Interviewer: The helices at this site on an OmpH family outer membrane protein mix aromatic and aliphatic side chains with serines, glutamines and arginines. How does a nanobody cover the greasy parts without stranding polar groups away from water?

The target sequence: MRTRLWLALFAAAPLLATGCARHHSQIAVVNVASLEQSWPKFQNYANQLQANFVAIRDSKLKPDEKRRQFAQLSQQSLRWQNEVSNDVRGAVQNIASQRNYQIVVTRQGVAFGGEDITDDVKAALKIPLTSPSPGSTK

The starting nanobody: QVQLVESGGGLVQPGGRLRLSCAASGFTYGFRFVQWYRQSPGTERELVAAILTLFGITDYGDSVKGRFTISRDNAKTTVYLEMNSLKPEDTATYYCSAMYGEDQYWGRGTQVTVSS

Folding the sequences together gives this model.
Amino acid sequence: MRTRLWLALFAAAPLLATGCARHHSQIAVVNVASLEQSWPKFQNYANQLQANFVAIRDSKLKPDEKRRQFAQLSQQSLRWQNEVSNDVRGAVQNIASQRNYQIVVTRQGVAFGGEDITDDVKAALKIPLTSPSPGSTK
Amino acid sequence: QVQLVESGGGLVQPGGRLRLSCAASGFTYGFRFVQWYRQSPGTERELVAAILTLFGITDYGDSVKGRFTISRDNAKTTVYLEMNSLKPEDTATYYCSAMYGEDQYWGRGTQVTVSS
């Protein structure tokens, strides 16, 4: 019930003429842990990295070759992390542009406040939404 | 330039616990692939635990599985080895190692002695 106060503040803000009477935060929040937990692509990459790690560990390779294989695994994890980070950044940039957010932060650095756009990011990336009702299908 | 410093070793009774720390400096892009090794005199260095931090991948040697836990702090500059239910055969020098590019970096080691 503070929409009138915020509307007045927006009108007094430096020069920005908003075409819509929107009563929302200029800050959005994304829960990255929630994305990762529900994201089949992320889980598939994690599972492949785990399997490859175990295969290298249990191999009869000489120590130098094991080290090279672990280095390759580490590089693959970086490439996949960059890919998934770029996916999230692209979805976040699109949502922020459409809704005029000035800043999007992760949930971990926020004590309170901000609009939570986690489900919107999931929808944009085709990540299954998890909800108590109707529940997620796996 | 790149440095790894272990700490937290010491003398402990059988059944006791210790927490080892591996602090990193000089890593430009974080602390991504970290391993704990141990070595007793007259033996080869053995892999104890590993963490690949980008996807939360952890793994353990058979002799420590269920007793040891590897983790990373939220600051992403320190990796821990929590050691529970310690046995005399866990007595060794424990080394932190990290992969950065194709290079492997080592700490100086920290001594763990399990004795009554």

Designer: Each variant is compared with the template, the best design so far. All structures and binding effects are computed, not measured, and may be mistaken.

Interviewer: In the binder's CDR2, Leu52 touches target Leu49, Ser74 and Ser77, and Leu54 touches target Ser77, Leu78 and Gln81. What does L52F/L54N do?

Designer: Predicted affinity increases, and this becomes the template. Phe52 meets target Leu49, Phe53, Leu73 and Ser77, while Asn54 hydrogen-bonds to target Gln81. The ring may fill the hydrophobic patch better, but neither change is isolated.

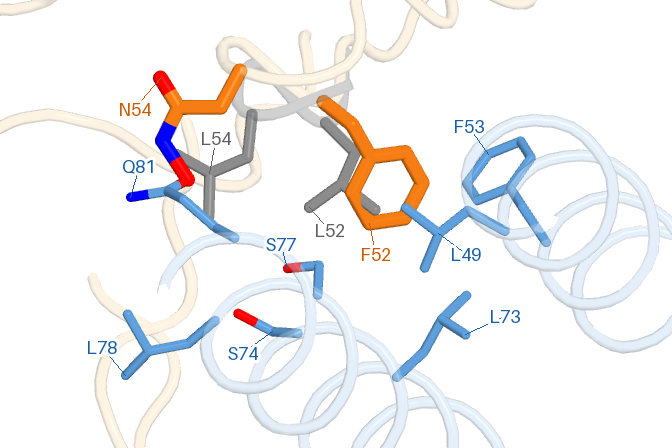
L52F/L54N, old side chains gray and new ones orange, with target residues including Leu49, Phe53, Leu73 and Gln81 in blue. Throughout, dashed lines are the polar contacts of just the one model drawn; the text counts only contacts that most of the models share.

Interviewer: Binder Phe33 rests on target Phe53, Phe70 and Ser74. Binder Phe55 lies among target Phe42, Tyr45, Ala46, Leu49, Ser77, Trp80 and Gln81. What about F33L/F55R?

Designer: Predicted affinity decreases sharply. The binder shifts, Leu33 keeps both phenylalanines, and Arg55 hydrogen-bonds to target Gln43, Asn47 and Gln50. Its charge probably suits the aromatic pocket poorly.

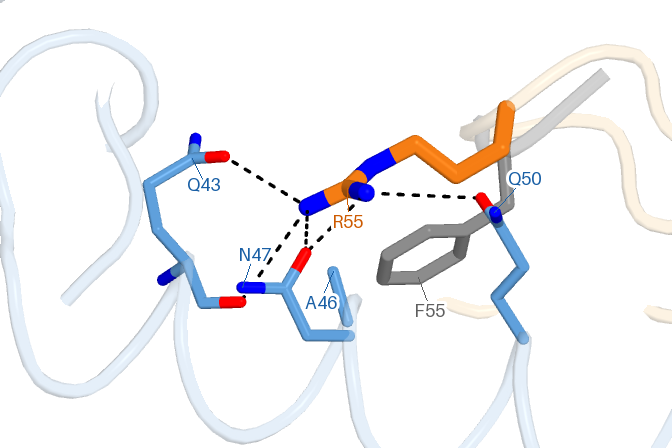
F55R near target Gln43, Asn47 and Gln50, with the old binder laid onto the new pose.

Interviewer: And F52Y, adding a hydroxyl to the ring against target Leu49, Phe53, Leu73 and Ser77?

Designer: There is a large decrease in predicted affinity, and no reliable placement emerges. Burying an unpartnered hydroxyl could be the cost, though no contacts confirm that.

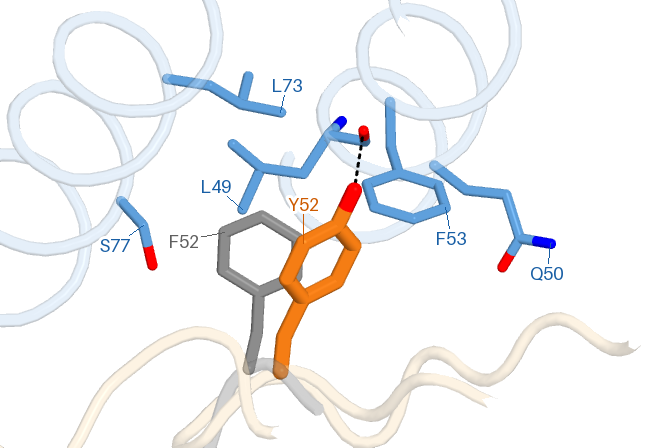
F52Y with target Leu49, Phe53, Leu73 and Ser77.

Interviewer: Binder Ala50 touches target Phe53, and binder Asn54 bonds to target Gln81. How does A50L/N54H fare?

Designer: Predicted affinity decreases greatly. Both positions keep their neighbors, but His54 lacks the hydrogen bond. That loss, or crowding by the larger Leu50, might be responsible.

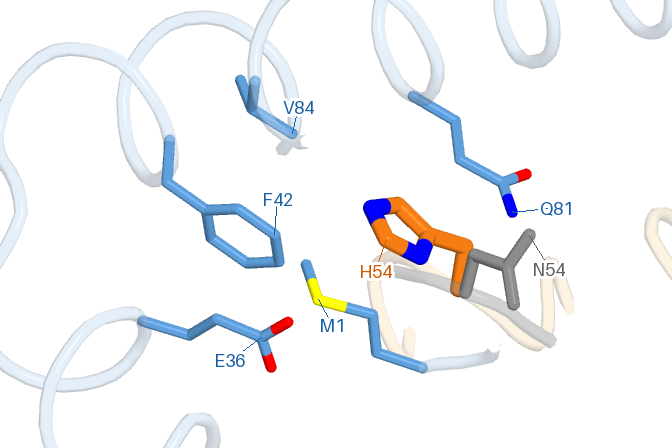
N54H with target Phe42, Gln81 and Val84.

Interviewer: F52I/F55W changes both the ring beside target Phe53 and Leu73 and the ring in the aromatic pocket. What follows?

Designer: Predicted affinity is about level, so the template stays. Ile52 only grazes the target, while Trp55 retains the pocket and hydrogen-bonds to the backbone of target Ser77. A gain at one position may offset a loss at the other.

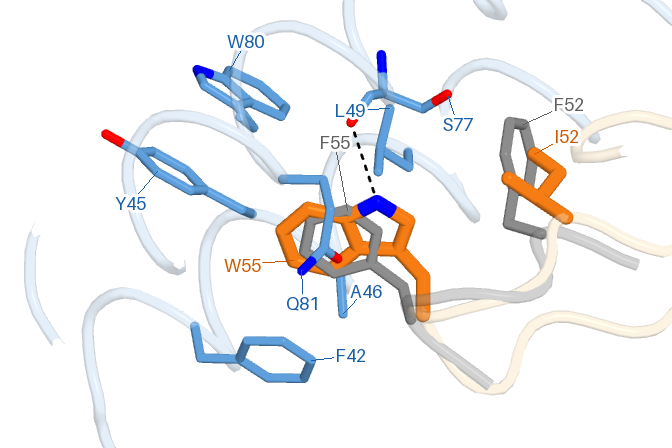
F52I/F55W with target Phe42, Tyr45, Leu49, Ser77 and Trp80.

Interviewer: What about F52D/I57L? Binder Phe52 covers the patch around target Leu73, and binder Ile57 touches target Ala46 and Gln50.

Designer: Predicted affinity decreases steeply. Leu57 adds target Leu49, but Asp52 hardly reaches the surface. A short carboxylate, costly to strip of water, is probably a poor substitute for the ring.

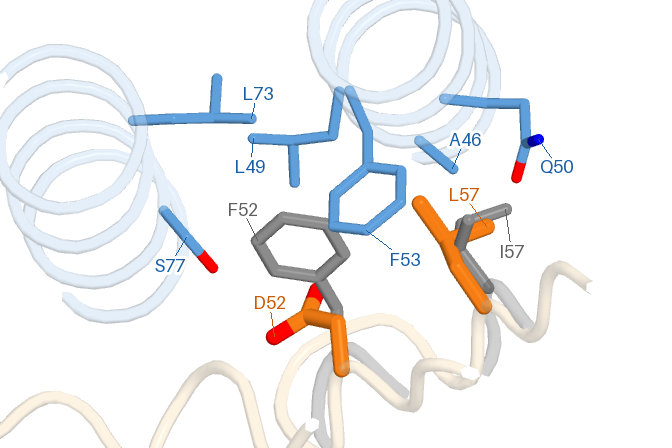
F52D/I57L with target Ala46, Leu49, Gln50 and Phe53.

Interviewer: And F55D alone, replacing the ring beside target Phe42, Tyr45 and Trp80?

Designer: The decrease in predicted affinity is large, with no dependable binding arrangement. Presumably aspartate gives up the ring's packing while bringing charge to a mostly nonpolar pocket.

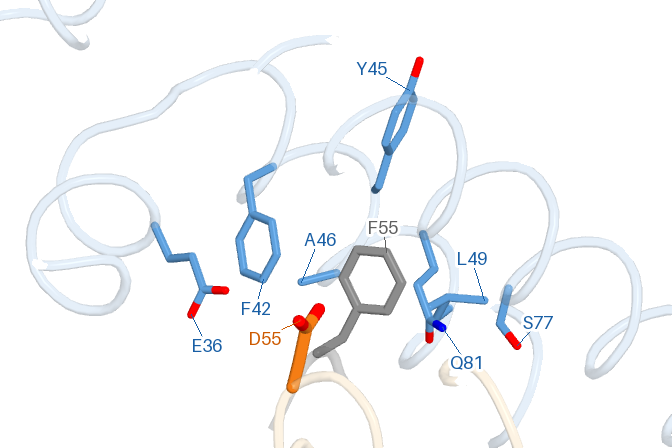
F55D laid onto the earlier design's pose, near target Phe42, Tyr45 and Leu49.

Interviewer: In the binder's CDR3, Met99 contacts target Phe70, Ala71 and Ser74, the Gly101 backbone bonds to target Gln75, and Glu102 brushes target Ala71 and Gln75. What does M99L/G101A/E102F do?

Designer: Predicted affinity decreases substantially. Phe102 leans on target Gln75, but Leu99 keeps only target Phe70, and Ala101 loses the hydrogen bond. Branched leucine may lack methionine's reach, though the three effects cannot be separated.

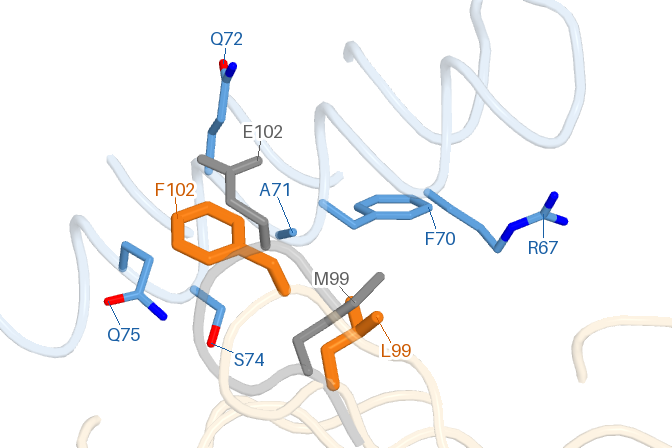
M99L/E102F with target Phe70, Ala71, Ser74 and Gln75.

Interviewer: Binder Arg32 lies against target Leu78, and binder Phe55 fills the aromatic pocket. How about R32I/F55L?

Designer: Predicted affinity decreases sharply. The binder repositions, Ile32 has no lasting contact, and Leu55 meets target Ala46, Leu49 and Gln50. Leaving the pocket's aromatic residues probably contributes.

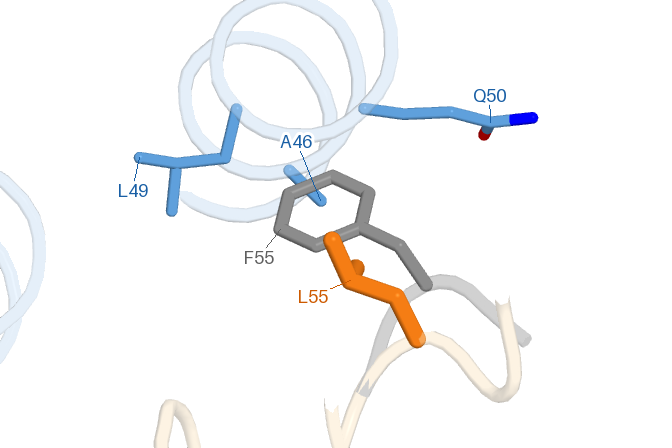
F55L near target Ala46, Leu49 and Gln50, with the old binder laid onto the new pose.

Interviewer: What happens with M99F, where methionine touches target Phe70, Ala71 and Ser74?

Designer: Predicted affinity increases, making this the template. Phe99 keeps those neighbors and adds target Arg67, although binder Gly101 loses its backbone bond. A broad, rigid ring likely covers this helix better than a flexible chain does.

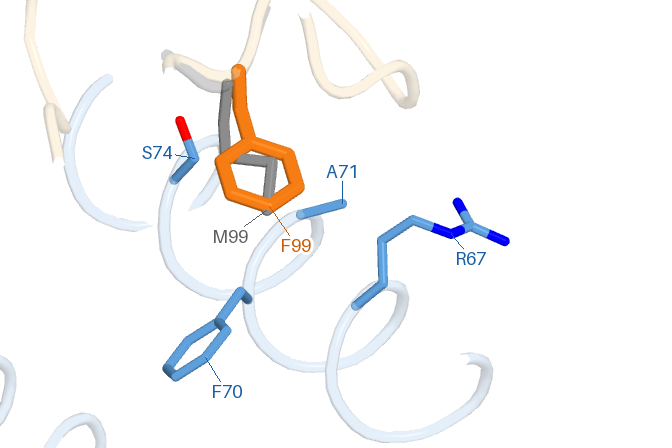
M99F with target Arg67, Phe70, Ala71 and Ser74.

Interviewer: Binder Asp59 touches target Phe53 and forms a salt bridge with target Arg57. What if it changes along with the pocket ring and the ring on target Phe70, in F55Y/D59T/F99I?

Designer: Predicted affinity decreases greatly, and the binder's placement is uncertain. A buried hydroxyl, a lost charge pair or reduced packing could each matter; there are no trustworthy contacts to decide.

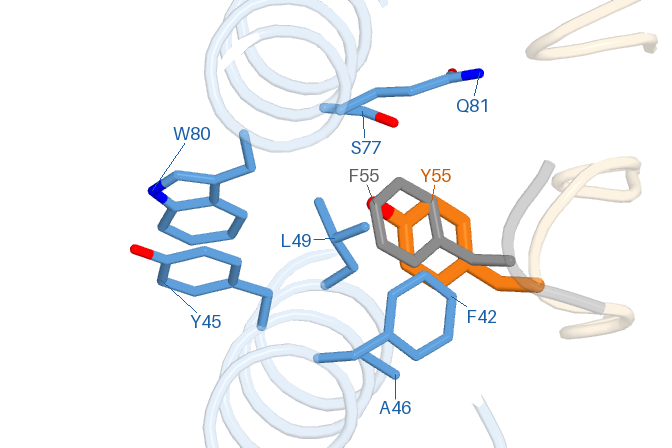
F55Y with target Phe42, Tyr45 and Trp80.

Interviewer: And Y29P/D59Q/G101L? Binder Tyr29 skims target Leu78, Asp59 holds that salt bridge, and Gly101 skims target Ala71 and Gln75.

Designer: Predicted affinity hardly moves, and the template stands. Gln59 touches target Phe53 and Val54 and hydrogen-bonds to target Arg57. The Leu101 backbone bonds to target Gln75, while Pro29 has no stable partner. The new bonds may compensate for the salt bridge.

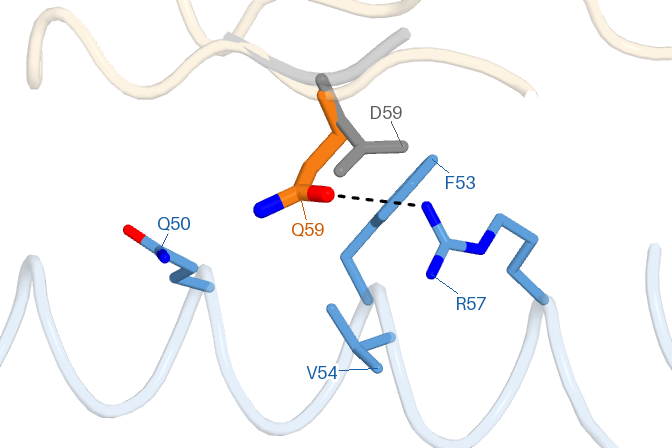
D59Q with target Phe53, Val54 and Arg57.

Interviewer: In the binder's CDR1, Gly30 has no regular partner, Arg32 touches target Leu78, and Phe33 touches target Phe53, Phe70 and Ser74. What does G30S/R32G/F33L give?

Designer: An increase in predicted affinity, so all three enter the template. Leu33 keeps those neighbors and adds a backbone hydrogen bond to target Ser74. Ser30 and Gly32 make only glancing contact. Less bulk at 32 and 33 may let the backbone settle against the helix, but the credit belongs to the set.

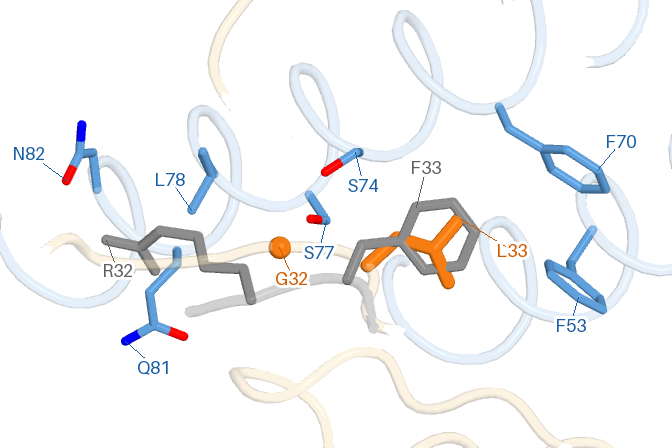
R32G/F33L with target Phe53, Phe70, Ser74 and Leu78.

Interviewer: Binder Phe55 still sits among target Phe42, Tyr45, Trp80 and their neighbors. What does F55L do by itself?

Designer: Predicted affinity decreases. Leu55 keeps target Phe42, Leu49, Ser77 and Gln81 but loses Tyr45, Ala46 and Trp80. Hydrophobic character alone seems insufficient without a ring's size and shape.

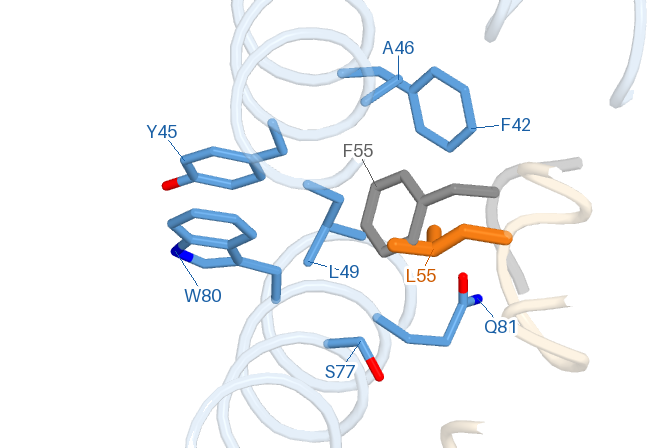
F55L with target Phe42, Tyr45, Leu49 and Trp80.

Interviewer: And N54Q/F55N, with binder Asn54 now simply resting on target Gln81, and Phe55 in that pocket?

Designer: Here predicted affinity decreases too. Gln54 keeps its neighbor, but Asn55 retains only target Phe42. The small amide probably leaves much of the pocket unfilled.

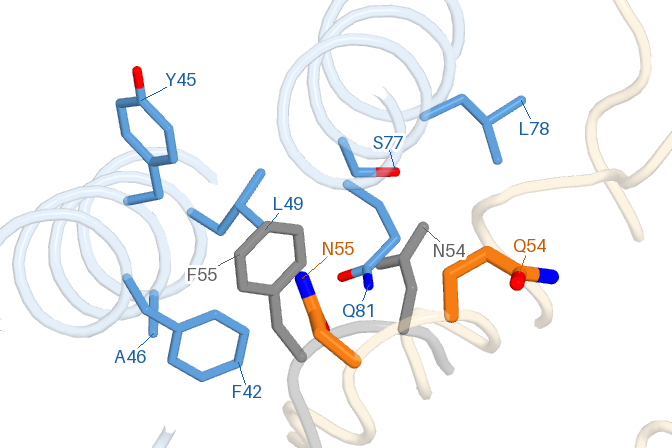
N54Q/F55N with target Phe42, Tyr45 and Gln81.

Interviewer: Binder Tyr29 has no persistent target contact in this template. What about Y29A?

Designer: Predicted affinity is essentially unchanged, and the template is kept. Ala29 also lacks a partner, suggesting this side chain contributes little.

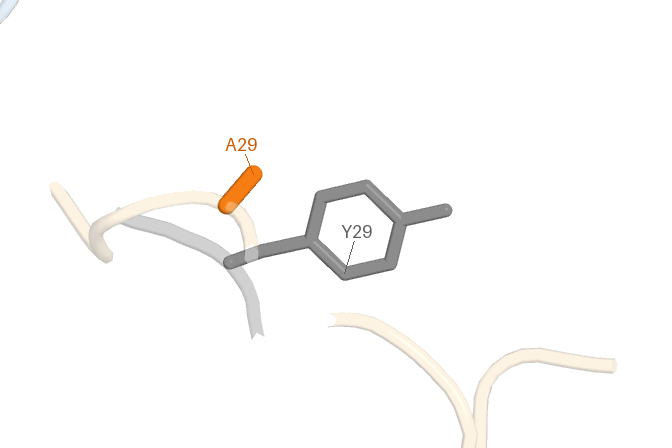
Y29A, with no target residue close enough to draw.

Interviewer: Binder Ile57 touches target Ala46 and Gln50, and the backbone of binder Glu102 bonds to target Arg67. How does I57S/E102D compare?

Designer: Predicted affinity stays about the same, so neither change is adopted. Ser57 hydrogen-bonds to the backbone of target Ala46, and Asp102 adds a bond to target Gln75. These may merely replace bonds to water.

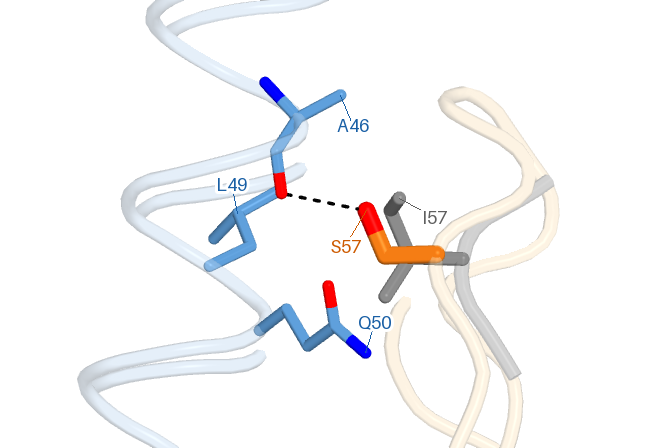
I57S with target Ala46, Leu49 and Gln50.

Interviewer: What of L33F/F55N? Binder Leu33 meets target Phe53, Phe70 and Ser74, while Phe55 occupies the aromatic pocket.

Designer: Predicted affinity decreases steeply. The binder moves, Phe33 lacks the bond to target Ser74, and Asn55 only brushes target Ala46. Binder Phe52 also loses target Leu73 and Ser77. Disturbing two anchors together may let the interface slide.

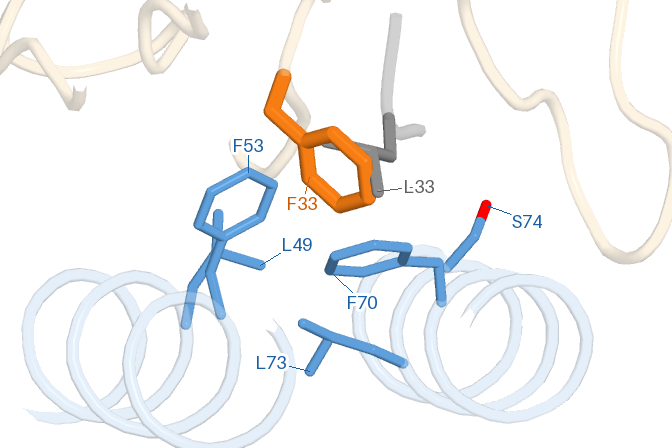
L33F with target Leu49, Phe53, Phe70, Leu73 and Ser74.

Interviewer: Which design is best overall?

Designer: The one carrying G30S/R32G/F33L/L52F/L54N/M99F, with a confidently modelled interface and a large increase in predicted affinity over the start.

Its sequence: QVQLVESGGGLVQPGGRLRLSCAASGFTYSFGLVQWYRQSPGTERELVAAIFTNFGITDYGDSVKGRFTISRDNAKTTVYLEMNSLKPEDTATYYCSAFYGEDQYWGRGTQVTVSS

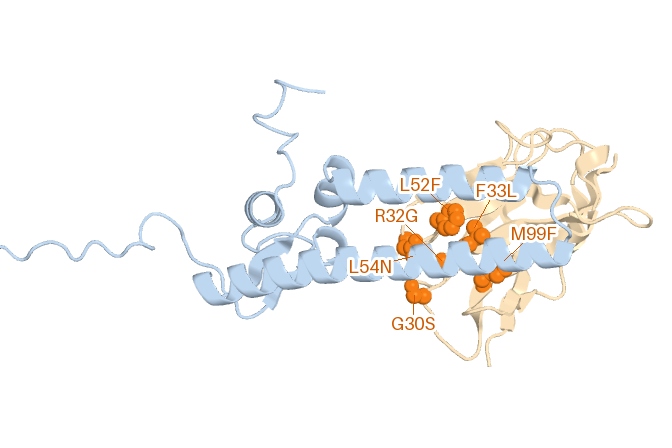
The final complex, target pale blue and binder pale orange, with side chains that differ from the start as orange spheres.

Interviewer: What does this target want from a binder?

Designer: The predictions favor three binder phenylalanines: Phe55 in the pocket of target Phe42, Tyr45 and Trp80, Phe52 against target Leu49, Phe53 and Leu73, and Phe99 over target Phe70 and Ala71. Tryptophan at 55 is tolerated together with isoleucine at 52. In CDR1, they favor Ser30, Gly32 and Leu33 as a group, with a backbone bond to target Ser74.

Around that core, they favor keeping binder Ala50 and Asn54, with a partner for target Arg57 at binder position 59. Position 29 is permissive, and extra peripheral hydrogen bonds bring little. They argue against charge at 52 or 55, a hydroxyl on ring 52, and smaller, nonaromatic side chains at 55.